Shaping a nanobody against the flagellar rod protein FlgB

The surface that this nanobody covers on FlgB, a flagellar basal body rod protein from Planctomycetaceae, consists of one face of a helix and the strand and loop segments beside it. Leucines, valines, an isoleucine and a proline lie there among polar and charged side chains.

The target sequence is: MLPFPSHIDQVSTLAQVAELRHRVISHNLANVNTPNYQRLDLAFEEDFLKAVRRGSDHRVVQPEIIEEEDFPVGLDGNNVDLDREVGQLQRNSLLFQTYSQILSAHLDSMRRAMQG

The starting nanobody is: QVQLQESGGGLVQAGGSLRLSCAASGRIFLINTTGWFRQAPGKEREFVAAIRLSSGNTYDADSVKGRFAISRDNAKNTVYLQMNSLKPEDTAVYYCAASAVRRPRSNPLVYFYWGQGTQVTVSS

Residues are numbered sequentially along each chain, without an antibody numbering scheme. The binder makes contact mainly through its first and third variable loops, CDR1 and CDR3, which meet the target's helix from Thr13 to His27, its Leu40, and the stretch around its Ile65. All structures here, and all verdicts on whether a substitution strengthens, weakens or maintains binding, are computed rather than measured. Each step alters the best design so far and is compared with it.

What happens when Arg27Ser shortens a side chain in CDR1? Predicted binding is stronger. The arginine lies against the target's Gln16 and forms a salt bridge with its Glu19, whereas serine makes a hydrogen bond to Gln16. A short polar group may cost less to hold in place than a long, flexible one, offsetting the lost charge pair. Ser27 is carried forward.

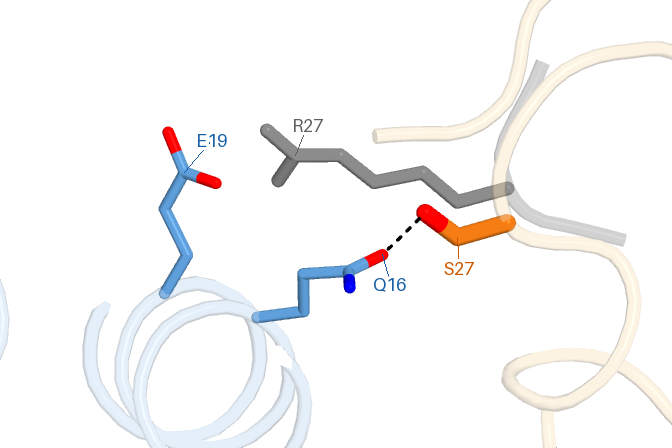
Arg27Ser is shown with the old side chain in gray, the new one in orange, and target residues Gln16 and Glu19 in blue. Each close-up shows one of several predicted models, with close polar atoms joined by dashes; only those that persist from model to model count as bonds in the text.

Does Ser55Asp, which adds a negative charge to CDR2, make a difference? It is predicted to be tolerated, with binding about the same. Neither residue makes lasting contact with the target, which probably explains the indifference, although the binder's Asn32 gains a hydrogen bond to the target backbone at Pro63. Ser55 stays.

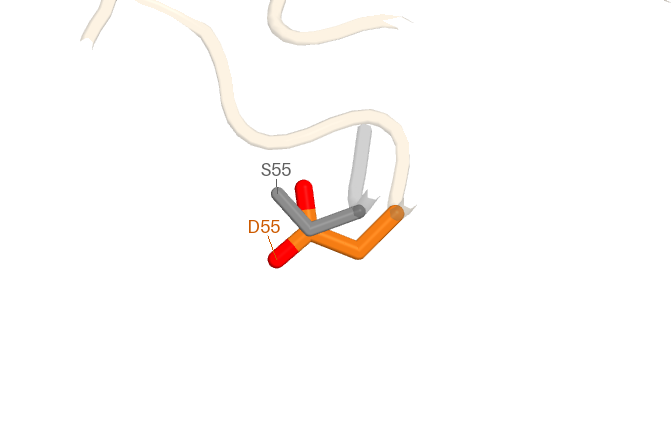
Ser55Asp is shown with no target residue near enough to draw.

How does the binder fare with Phe29Gln in CDR1 plus Ala100Met and Phe112Met in CDR3? It comes out far behind in the prediction. Beforehand, Phe29 rests on the target's Thr13, Gln16, Val17 and Pro63. Ala100 sits against the target's Glu64 and Ile65, sharing a backbone hydrogen bond with the latter, and Phe112 nestles among target residues Leu20, Arg23, Val24, His27, Leu40 and Ile65. The variant cannot be placed reliably, and the loss cannot be assigned to any one substitution.

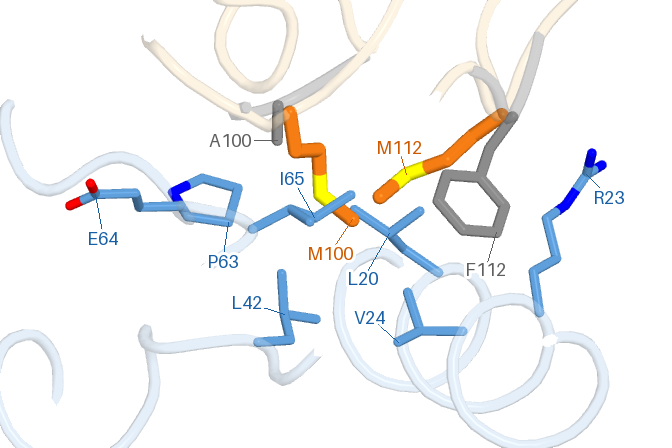
Phe112Met and Ala100Met are overlaid on the earlier pose, near target residues Leu20, Arg23, Val24, Glu64 and Ile65.

What comes of combining Ser27Asp in CDR1 with Val101Ile and Arg105Tyr in CDR3? The set is expected to hurt. Aspartate only grazes the target's Gln16, and tyrosine gives up the salt bridge from Arg105 to the target's Glu67. Isoleucine touches the target's Ile65 as valine does. New contacts elsewhere, including a salt bridge from binder Arg52 to target Glu64, apparently fail to repay those losses and reduced packing on the target's Leu20.

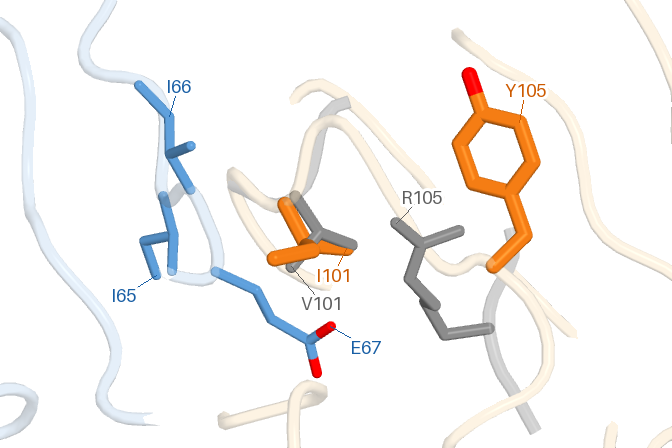
Val101Ile and Arg105Tyr appear with target residues Ile65, Ile66 and Glu67.

What if Ser27Asn and Phe29Leu in CDR1 accompany Phe112Trp in CDR3? Predicted binding is much weaker, and no dependable arrangement of the complex emerges. Each substitution keeps its broad chemical class, but leucine lacks the flat ring that lies on the target's helix, and tryptophan needs more room near the target's Val24. Shape may therefore matter as much as class.

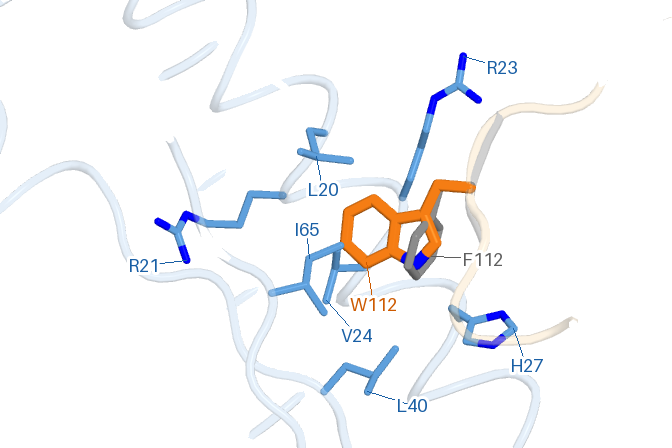
Phe112Trp is superimposed on the earlier pose, among target residues including Leu20, Val24, His27 and Ile65.

Where do Phe29Arg in CDR1 and Ser99Asp and Ala100Pro in CDR3 lead? Together they are predicted to be severely damaging, and the binder's position becomes uncertain. Arginine brings charge to a partly nonpolar patch, and aspartate replaces a serine that just brushes the target's Ile65. Proline has no backbone amide hydrogen and could disturb the pairing with that same residue. Any of these might contribute.

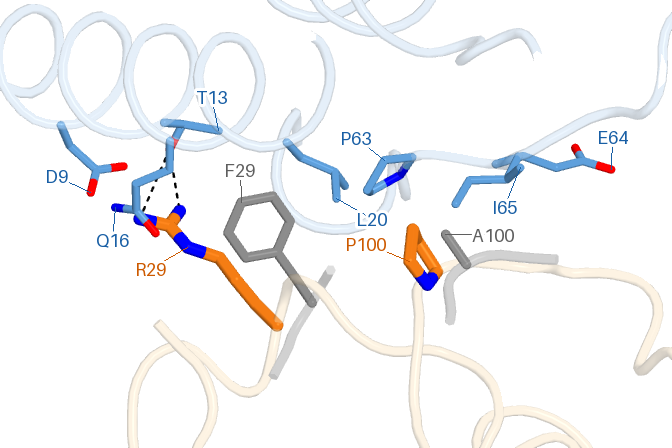
Phe29Arg and Ala100Pro are drawn with target residues including Thr13, Gln16, Pro63 and Ile65.

What does Phe112Trp do alone? It comes out far behind in the prediction, with no trustworthy placement on the target. Phenylalanine fits between the target's helix and its strand residues Leu40 and Ile65, while its backbone hydrogen bonds to the target's Arg23. The larger double ring probably overfills that space.

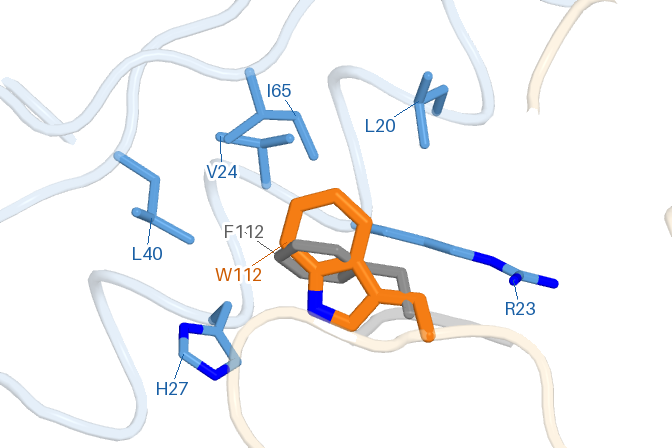
Phe112Trp is shown among target residues Leu20, Arg23, Val24, His27, Leu40 and Ile65.

How do Phe29Asp in CDR1 and Leu109Gln and Phe112Tyr in CDR3 act together? They are expected to hurt greatly. Each makes a hydrophobic contact residue more polar, including Leu109, which leans on the target's His27 and Tyr37. Burying polar groups without partners is costly and could explain the result, but the modelled complex is too uncertain to reveal new contacts.

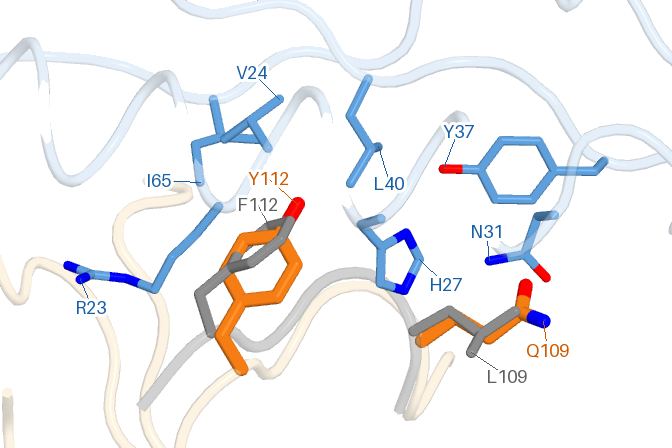
Phe112Tyr and Leu109Gln appear near target residues including Arg23, His27, Tyr37 and Leu40.

What is the effect of Arg105Lys in CDR3? Predicted binding is essentially unchanged. Lysine preserves the salt bridge to the target's Glu67, suggesting that either positive side chain serves here, though the binder's Phe112 loses touch with the target's Leu20. The best design so far keeps arginine.

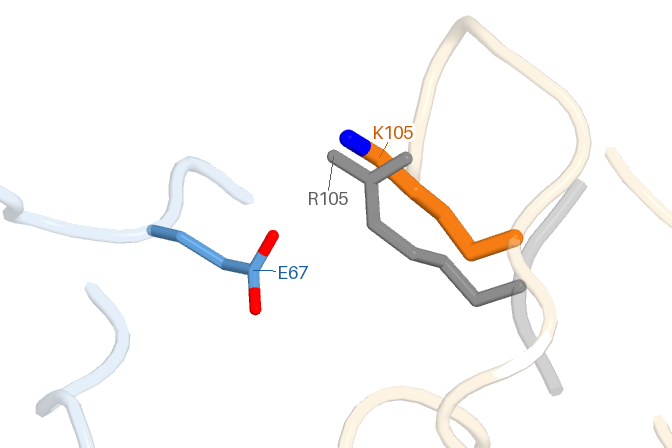
Arg105Lys is shown beside the target's Glu67.

What follows when Phe112Tyr is made by itself? Predicted binding is weaker. Tyrosine retains the backbone hydrogen bond to the target's Arg23 and most of the ring's packing, but no longer meets the target's Leu40. Its added hydroxyl seems a poor match for this snug, largely nonpolar site.

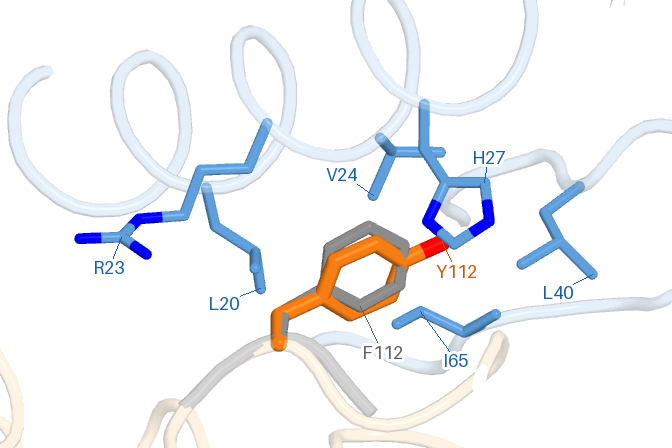
Phe112Tyr is drawn with target residues Leu20, Arg23, Val24, His27, Leu40 and Ile65.

How does Leu109Gly, which removes a CDR3 side chain, turn out? It comes out ahead in the prediction. Packing against the target's His27 and Tyr37 disappears, while the backbone hydrogen bond to His27 survives. The contacts do not explain the gain, though glycine may let the loop adopt a less strained shape. Gly109 joins Ser27 in the best design so far.

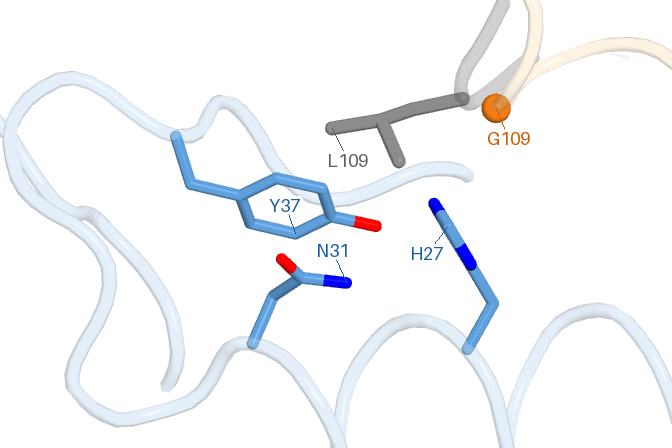
Leu109Gly appears with target residues His27, Asn31 and Tyr37.

Does lengthening a CDR3 side chain through Val101Met change anything? It is predicted to be tolerated, with no clear gain. Methionine keeps valine's contact with the target's Ile65 and also reaches its Leu40, but the binder's Phe112 parts from Leu40. Other contacts come and go as well, so the changes may simply cancel. Val101 is retained.

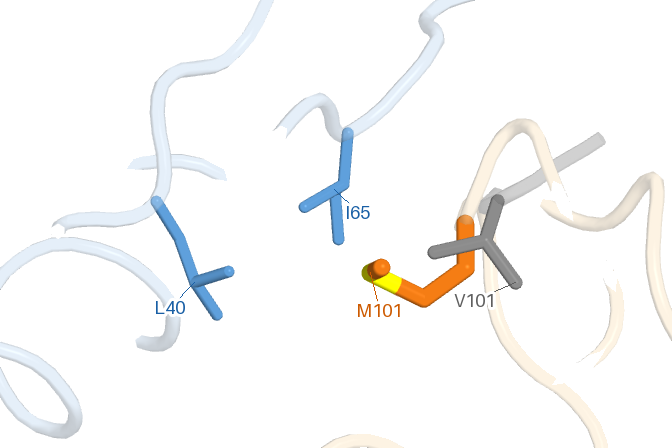
Val101Met is shown with target residues Leu40 and Ile65.

What results from Phe29His and Leu30Trp in CDR1 together with Ala100Tyr in CDR3? The combination is predicted to be damaging. The binder shifts, and histidine merely skims the target's Gln62 in place of phenylalanine's broad packing. Tryptophan keeps Leu30's contact with the target's Pro63 and adds its Leu20. Tyrosine reaches the target's Leu20 and hydrogen bonds to its Arg23, but the backbone bond to its Ile65 is gone, as is the bond from binder Ser27 to target Gln16. The new contacts appear not to replace the old ones adequately.

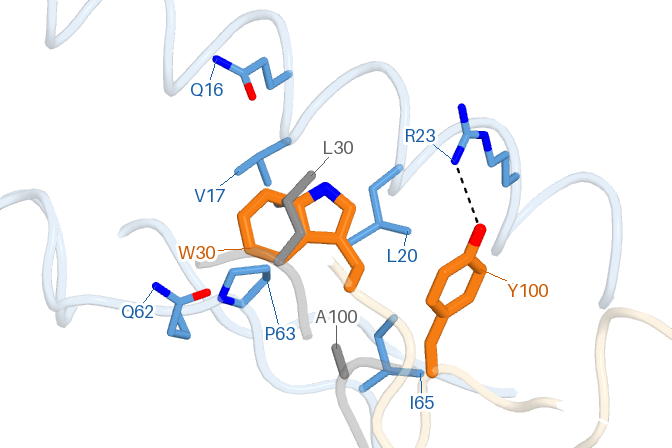
Ala100Tyr and Leu30Trp are drawn with target residues including Leu20, Arg23, Pro63 and Ile65.

How does Val101Tyr, an added ring in CDR3, perform? It is expected to hurt. Tyrosine lies on the target's Ile65 just as valine does and finds no further partner, while the binder's neighbouring Ala100 loses contact with the target's Glu64. A rigid ring may be harder to accommodate here than flexible methionine.

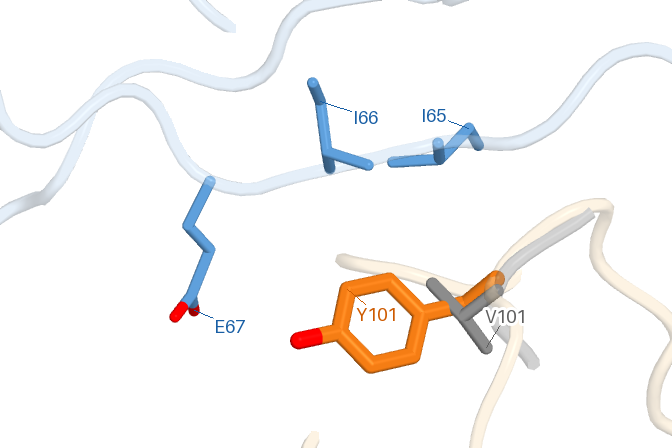
Val101Tyr appears beside target residues Ile65, Ile66 and Glu67.

What happens when Phe112Arg exchanges a CDR3 ring for a charge? Predicted binding is far weaker, and the model settles on no reliable position. Arginine would put a positive group among the target's Leu20, Val24 and Ile65, close to its similarly charged Arg23. Lost ring packing and poorly compensated charge are both plausible causes.

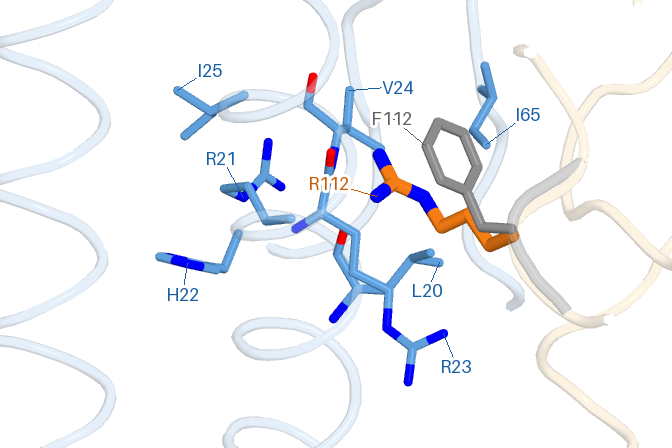
Phe112Arg is laid over the earlier pose, with target residues including Leu20, Arg23, Val24 and Ile65.

What does Leu30Ser do in CDR1? It is predicted to be strongly damaging. Both leucine and serine touch the target's Pro63, so the contacts leave the size of the drop unexplained. Leucine's hydrophobic bulk may help support the loop that presents the binder's Phe29.

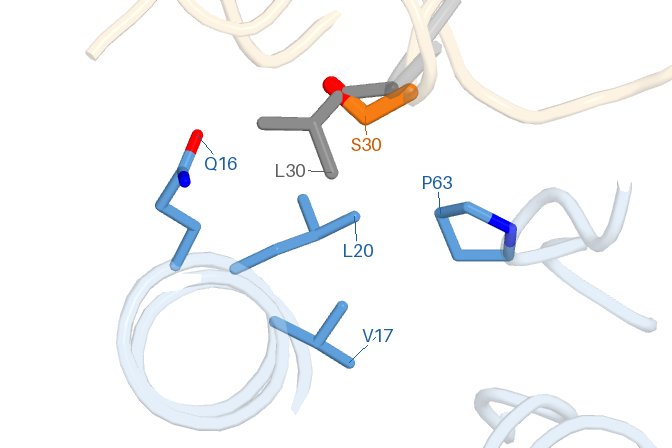
Leu30Ser is shown with target residues Gln16, Val17, Leu20 and Pro63.

How does Ala100Met fare on its own? It falls far behind in the prediction, leaving the binding geometry unresolved. Alanine sits where the CDR3 backbone pairs with the target's Ile65, and a long side chain may prevent the two backbones from approaching closely enough.

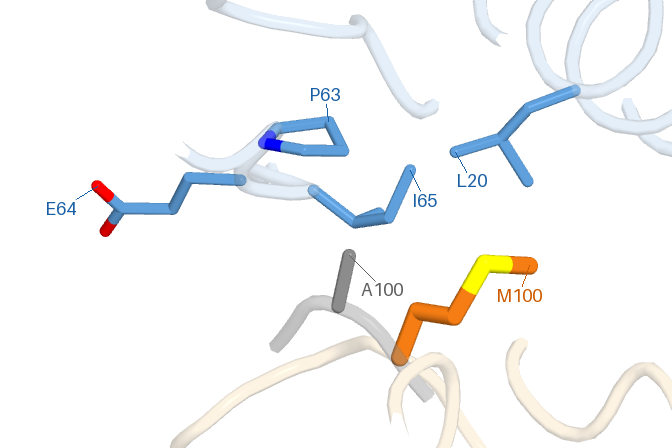
Ala100Met is drawn with target residues Leu20, Pro63, Glu64 and Ile65.

And what of Ala100Val, a smaller enlargement at the same place? It too is expected to hurt badly, and again the binder cannot be placed with confidence. Valine branches right beside the backbone and could crowd the target's strand. Tyrosine is accommodated here in the earlier combination, but with a shifted binder and no backbone bond, which also suggests little spare room in the original arrangement.

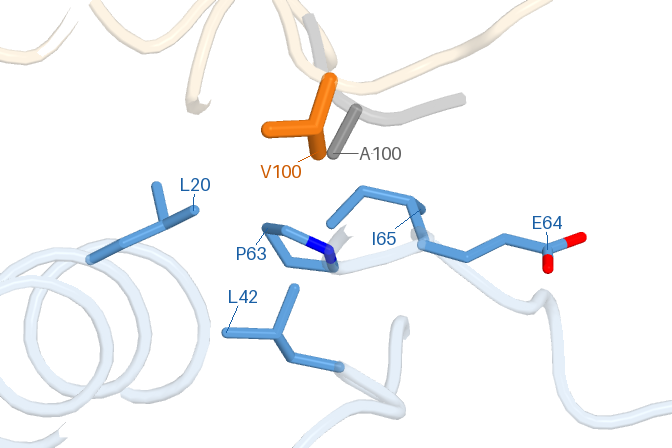
Ala100Val appears with target residues Leu20, Leu42, Pro63, Glu64 and Ile65.

What do Arg102His, Val110Phe and Tyr113Phe, all in CDR3, do together? They are predicted to be advantageous. Histidine stays against the target's Glu64 without arginine's salt bridge. Phe110 keeps valine's contact with the target's Leu40 and extends to its Glu67, while Phe113 covers the target's Leu20 and Arg23 as tyrosine does. Broader nonpolar coverage may outweigh the packing lost by binder Leu30 on target Pro63 and by binder Ala100 on target Glu64, but no single substitution can be credited. All three are kept.

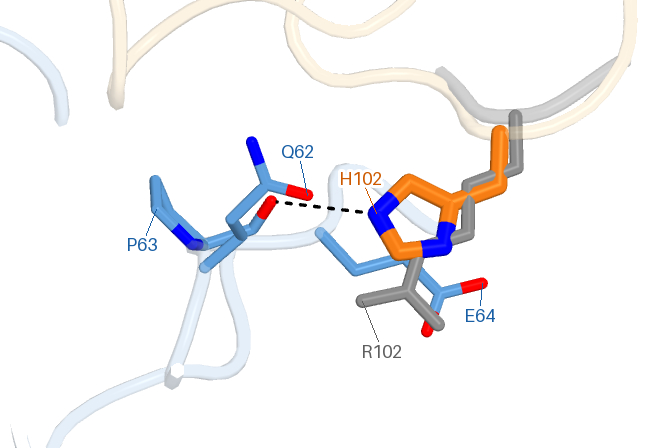
Arg102His is shown with target residues Gln62, Pro63 and Glu64.

The best design overall carries Arg27Ser, Arg102His, Leu109Gly, Val110Phe and Tyr113Phe. Its predicted binding is much stronger than that of the starting nanobody, and its interface is modelled with confidence.

Its sequence is: QVQLQESGGGLVQAGGSLRLSCAASGSIFLINTTGWFRQAPGKEREFVAAIRLSSGNTYDADSVKGRFAISRDNAKNTVYLQMNSLKPEDTAVYYCAASAVHRPRSNPGFYFFWGQGTQVTVSS

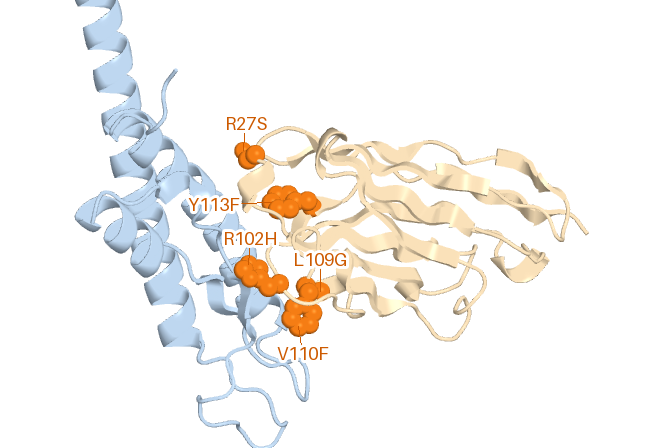
The final complex shows the target in pale blue and the binder in pale orange, with side chains that differ from the start as orange spheres.

Against this face of FlgB, the predictions favor closely fitted nonpolar side chains around a backbone pairing with the target's Ile65. At binder position 112 they favor phenylalanine, with tyrosine worse and tryptophan or arginine far worse. Position 100 does best with a small alanine, and position 30 with leucine rather than serine. The binder's Phe29 packs broadly and looks worth keeping, although it is only ever replaced alongside other residues.

Around that core of the binder, the predictions favor serine at 27, glycine at 109, and His102, Phe110 and Phe113 as a group. They accept valine or methionine at 101, and arginine or lysine at 105 opposite the target's Glu67. They argue against extra bulk at 100, tyrosine at 101, and added size, polarity or charge at 112.